How does a protein grip a mostly helical surface where exposed aromatic and aliphatic side chains lie among glycines and charged groups? Greasy patches need covering, glycines leave the backbone open to close approach, and any buried charge needs a partner. This is the problem posed by a 3-hydroxyacyl-CoA dehydrogenase NAD binding domain-containing protein from a marine sediment metagenome.

The target sequence, possibly one domain of that protein: MQLADIKNISVIGAGTMGRGIGLTYAWGGYQVVLHDTSDTILNNAMSHVRDDLETVADGGLISPDGIGEILSRITMTTDLKRAVKEADFVTEAVIENIKMV

The starting binder, a nanobody, which is our first working design: QVQLVESGGGLVQAGGSLRLSCAASESNPSILTMGWFRQAPGPEREFVATILWRVGTTYYRNSVKGRFTISRDNAKNTVYLQMNNMKPEDTAVYYCAAVDILLLLAGENPFYWGQGTQVTVSS

All structures and binding effects here are inferred by computation, not observed. Numbering runs sequentially along each chain, without an antibody scheme. Changes are always in the binder, whose loops are CDR1, CDR2 and CDR3.

What does L52V + T57V do in CDR2, where Leu52 rests on the target's Trp27 and Thr57 hydrogen-bonds to the backbone of target Gly28? Predicted binding is greatly reduced, and no reliable arrangement emerges. Valine has less reach than leucine and lacks threonine's hydroxyl, so either loss could matter.

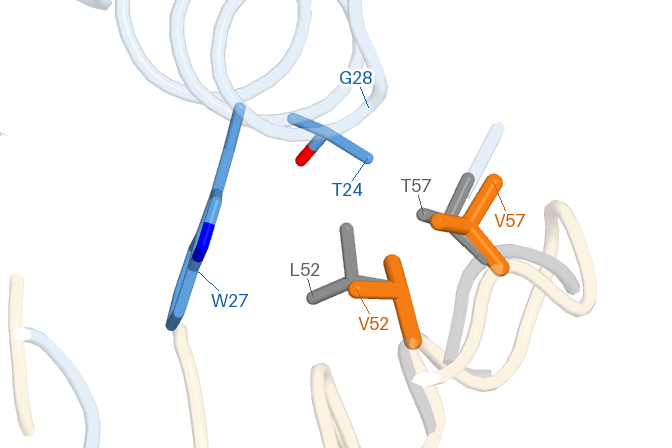
L52V + T57V on the earlier pose near target Trp27 and Gly28, with old side chains gray, new ones orange and target residues blue. Dashes in these pictures mark polar contacts in a single prediction; some don't hold up in repeat predictions, and the text doesn't count them.

How does L105F + P110L fare in CDR3? Leu105 lies against target Thr16, Arg19 and Gly20, its backbone hydrogen-bonded to Arg19, while Pro110 meets target Thr55. The pair is predicted to diminish binding sharply, leaving the placement uncertain. The ring may fit poorly, or the loop may need proline's stiffness.

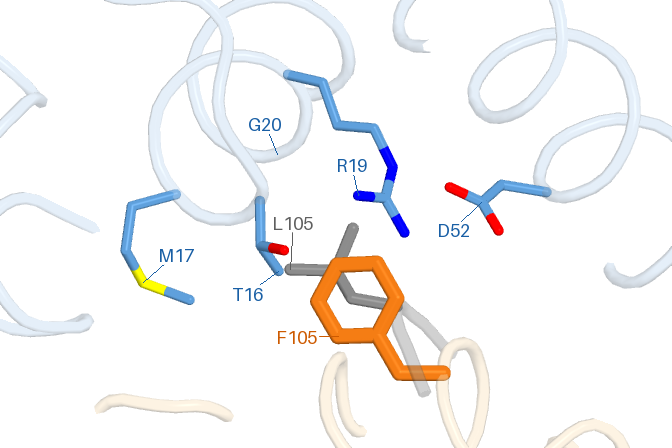
L105F on the earlier pose, beside target Thr16, Arg19 and Gly20.

What about V55F + L102I + L104K? Val55 touches target Tyr25 and Tyr30, Leu102 grazes target Ile98, and Leu104 covers target Asp52, Thr55 and Val56. Predicted binding falls steeply, with no dependable model of the complex. Lysine might seem suited to the aspartate, but its charge could be costly beside the valine; phenylalanine may also crowd the tyrosines.

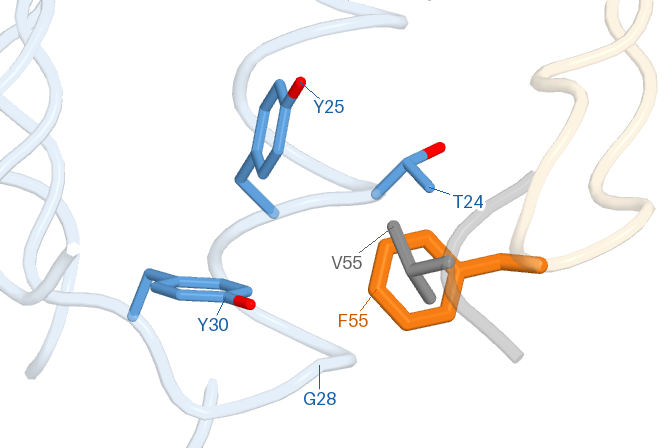
V55F with target Tyr25 and Tyr30.

Where does T33E + T50I + R54K lead, given that Thr33 contacts target Trp27, Thr50 target Leu61, and Arg54 target Met100 and Val101? It is predicted to diminish binding greatly, and the binder finds no clear position. A carboxylate against the tryptophan is one plausible culprit.

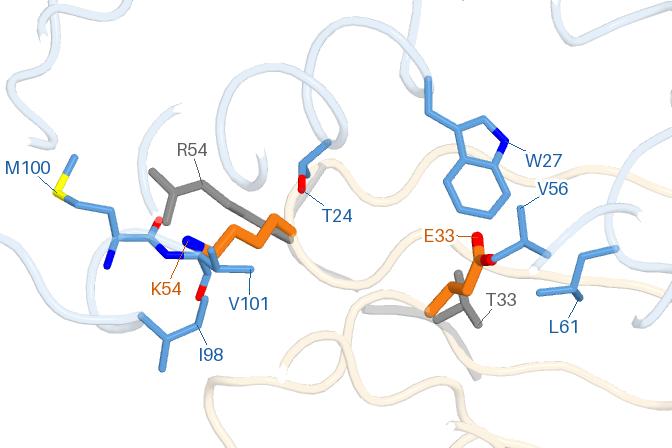
T33E + R54K on the earlier pose, near target Trp27, Met100 and Val101.

Consider L52Y + R54Q + Y59G: what follows when Leu52 and Tyr59, both against target Trp27, change along with Arg54, beside target Met100 and Val101? Predicted binding is much reduced, and the docking is unresolved. Glycine can supply neither Tyr59's ring nor its hydrogen bond to the Trp27 backbone, which may contribute.

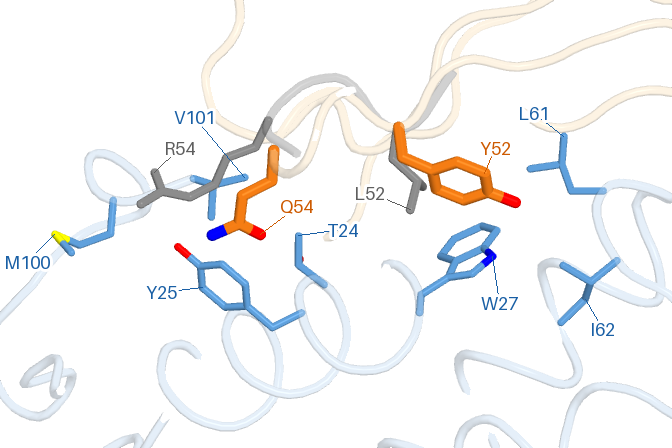
L52Y + R54Q on the earlier pose, near target Trp27, Met100 and Val101.

What comes of L52I + L105H, replacing the leucine on target Trp27 and the one on target Thr16, Arg19 and Gly20? Predicted binding is improved, and this becomes the working design. Ile52 keeps the tryptophan contact, while His105 trades leucine's contacts for a hydrogen bond to target Asp52. Either that bond or a better fit for isoleucine could account for the gain.

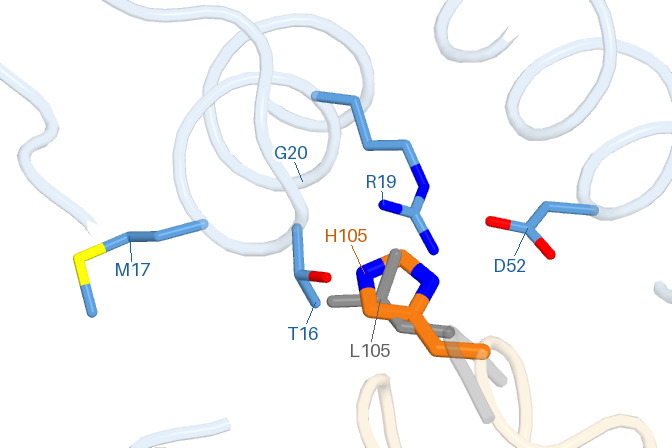
L105H with target Thr16, Arg19, Gly20 and Asp52.

What happens with V99I + L102W in CDR3, where Val99 only brushes target Val56 and Leu61, and Leu102 has no lasting contact? Predicted binding drops substantially. Ile99 reaches target Leu61, and Trp102 target Thr16 and Met100, but the framework's Phe37 loses target Gly60 and Thr50 loses Leu61. The added bulk may create contacts by prying others apart.

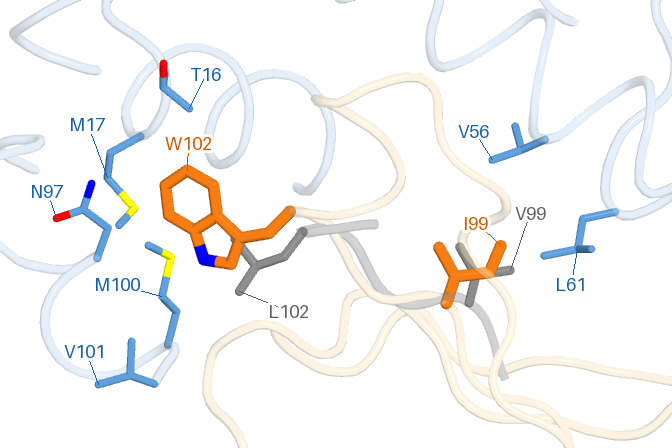
V99I + L102W with target Thr16, Val56, Leu61 and Met100.

How does the interface take T50G + V55L + F111I? Thr50 touches target Leu61, Val55 target Tyr25 and Tyr30, and CDR3's Phe111 target Gly59 and Leu61. The trio is predicted to diminish binding severely, without a trustworthy structure. Shrinking both Thr50 and Phe111 may leave Leu61 poorly covered.

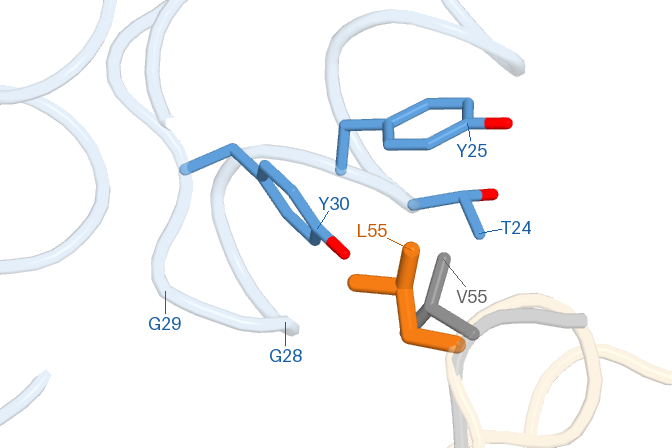
V55L on the earlier pose, beside target Tyr25 and Tyr30.

And I52L + Y59L + H105N, where Ile52 and Tyr59 hold target Trp27, and His105 bonds to target Asp52? Predicted binding is strongly reduced. Both leucines touch Trp27, Asn105 contacts target Thr16 and Arg19 and bonds to the Thr16 backbone, and Arg54 gains target Ile21. However, the hydrogen bonds to Trp27, Gly28 and Asp52 disappear, as does Phe37's contact with target Gly60. These losses probably outweigh the gains.

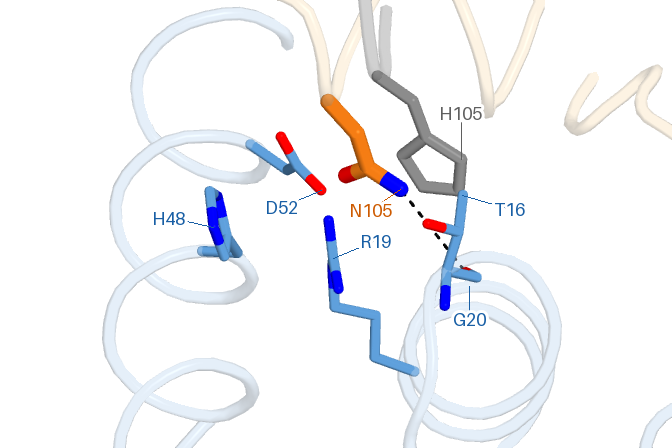
H105N with target Thr16, Arg19 and Asp52.

What is the effect of V55I + H105L + A106G? Val55 sits against target Tyr25 and Tyr30, His105 bonds to target Asp52, and Ala106 has no consistent partner. The combination is predicted to boost binding and becomes the working design, with Ile52 retained. Ile55 stays on the tyrosines, Leu105 recovers its original contacts and backbone hydrogen bond, and Phe111 regains target Val56. Gly106 makes no steady contact but may let the loop settle. No single change can take the credit, though the Asp52 bond appears dispensable.

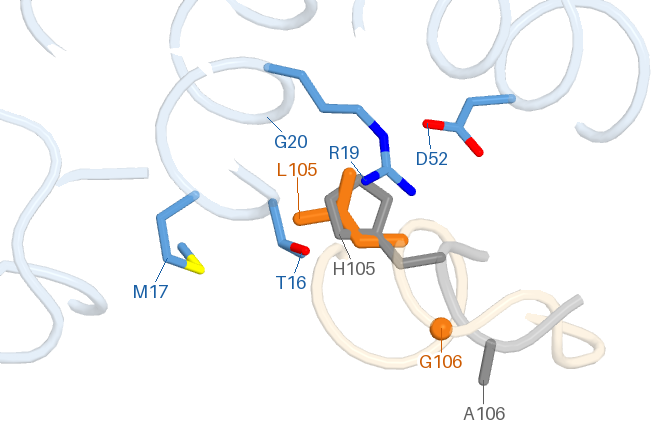
H105L + A106G with target Thr16, Arg19, Gly20 and Asp52.

What does I101V + L104I + F111S bring? Ile101 skims target Gly20 and Val101, Leu104 covers target Asp52, Thr55 and Val56, and Phe111 spans target Val56, Gly59 and Leu61. Predicted binding is far lower, and the model is ambiguous about placement. Serine would uncover a greasy patch, although the subtler changes could also matter.

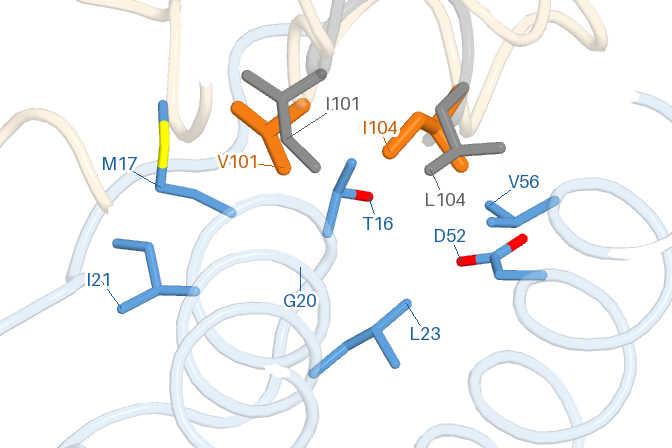
I101V + L104I with target Gly20, Asp52 and Val56.

How about R54S + P110E, when Arg54 bonds to the backbone of target Met100 and touches target Val101, and Pro110 meets target Thr55? A large reduction in binding is predicted, with no settled orientation. Serine probably cannot reach as arginine does, and glutamate brings negative charge toward the helix bearing target Asp52.

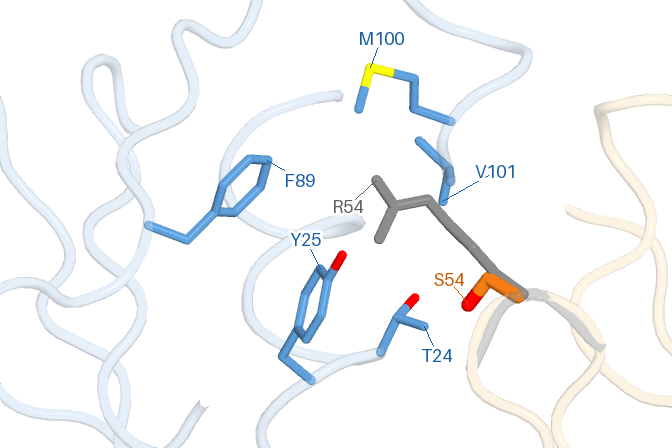
R54S on the earlier pose, near target Met100 and Val101.

What results from I52V + I101L + L105G? Ile52 rests on target Trp27, Ile101 lightly touches target Gly20 and Val101, and Leu105 covers target Thr16, Arg19 and Gly20. Predicted binding is greatly reduced, and the binder shifts. Val52 keeps Trp27 and Leu101 meets target Met17 and Gly20, but Gly105 only grazes the surface. Phe37, Thr57 and Phe111 lose target Gly60, Gly28 and Val56, respectively. Removing the side chain at 105 may release an anchor.

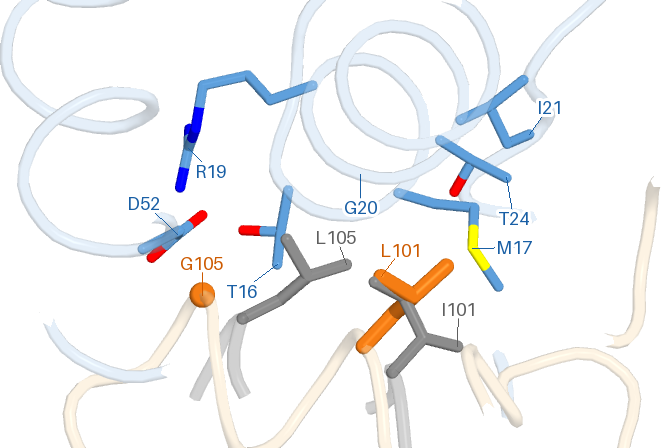
I101L + L105G with target Thr16, Met17, Arg19 and Gly20.

Now take I101A + F111Y: what happens on altering Ile101, near target Gly20 and Val101, and Phe111, on target Val56, Gly59 and Leu61? The design is predicted to diminish binding heavily and yields no credible complex. The hydroxyl may lack a partner, or Ile101 may support its loop more than its faint contacts suggest.

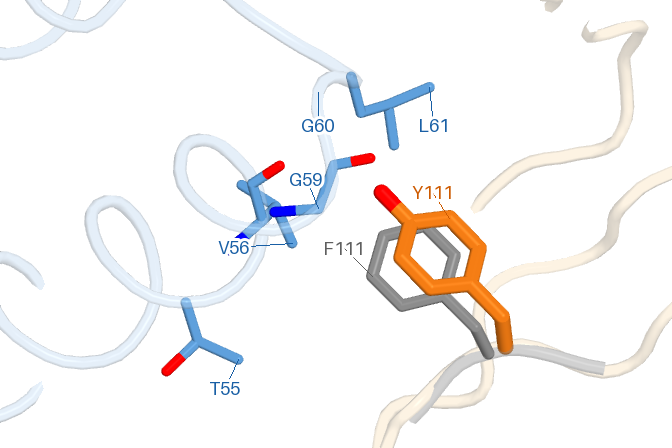
F111Y on the earlier pose, beside target Val56, Gly59 and Leu61.

How does I101T + L104K play out, with Ile101 skimming target Gly20 and Val101, and Leu104 on target Asp52, Thr55 and Val56? Predicted binding is sharply reduced, and the geometry remains doubtful. Both changes add polarity, which may be expensive to bury; Lys104 again fares poorly, though never tested alone.

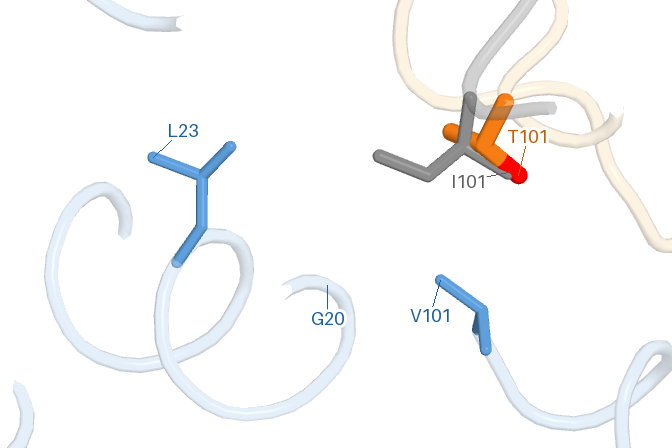
I101T on the earlier pose, near target Gly20 and Val101.

What of L32V + F111H, where CDR1's Leu32 touches target Thr24 and Trp27, and Phe111 covers target Val56, Gly59 and Leu61? The prediction is for much diminished binding, with no firm placement. Valine may fall short, and histidine's polar ring may suit its patch less well.

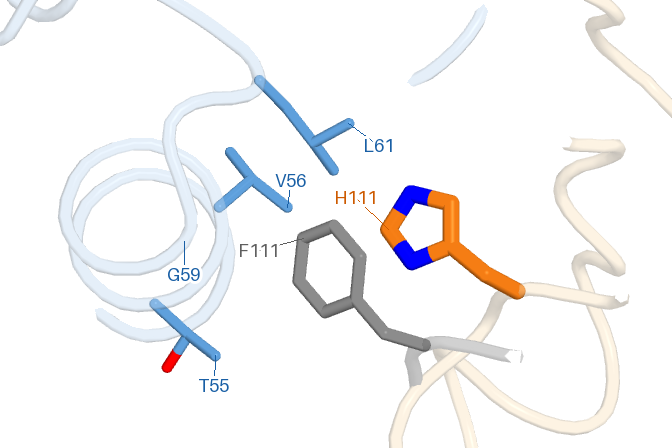
F111H with target Val56, Gly59 and Leu61.

Where does I52A + Y59S + L105F leave the complex? Ile52 and Tyr59 hold target Trp27, while Leu105 lies on target Thr16, Arg19 and Gly20. Predicted binding is greatly reduced, and no arrangement is convincing. The small residues probably expose the tryptophan, and Phe105 may again be too bulky.

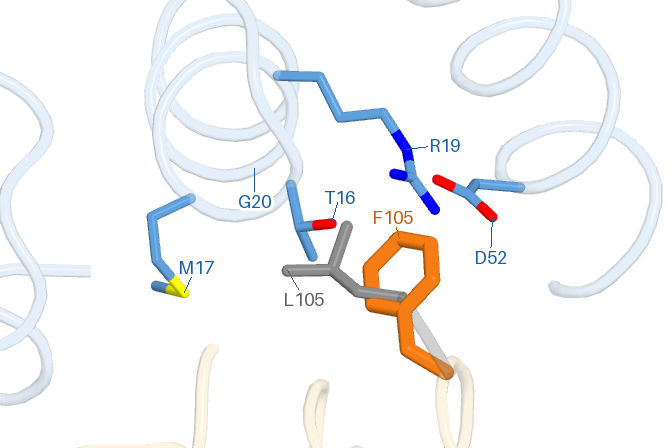
L105F on the earlier pose, with target Thr16, Arg19 and Gly20.

The best design overall carries L52I + V55I + A106G relative to the start. Its predicted binding is greatly improved, and its interface is modelled with confidence.

Its sequence: QVQLVESGGGLVQAGGSLRLSCAASESNPSILTMGWFRQAPGPEREFVATIIWRIGTTYYRNSVKGRFTISRDNAKNTVYLQMNNMKPEDTAVYYCAAVDILLLLGGENPFYWGQGTQVTVSS

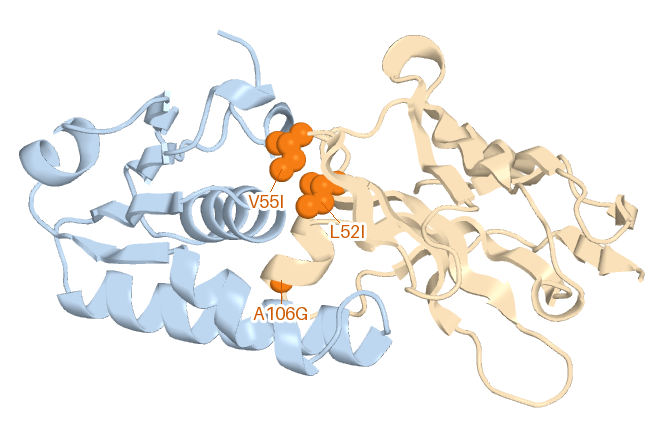
The whole final complex, with the target pale blue, the binder pale orange and side chains that differ from the start as orange spheres.

So what does this target want? The predictions favor close nonpolar cover, although the changes came in groups and individual preferences remain inferences. Target Trp27 is best surrounded by binder Leu32, Thr33, Ile52 and Tyr59, with the tyrosine also bonding to its backbone. Target Tyr25 and Tyr30 suit a branched aliphatic residue, Ile55, and target Leu61 is covered by binder Phe37, Phe47, Thr50 and Phe111. In CDR3, the models favor leucine at 104 and 105, proline at 110 and a plain phenyl ring at 111, with glycine accommodated at 106. Binder Arg54 supplies a long polar reach to the backbone of target Met100. The predictions argue against charge at 33, 104 or 110, stripping down 52, 59 or 105, polar replacements at 111, and added bulk that gains contacts at the expense of existing ones.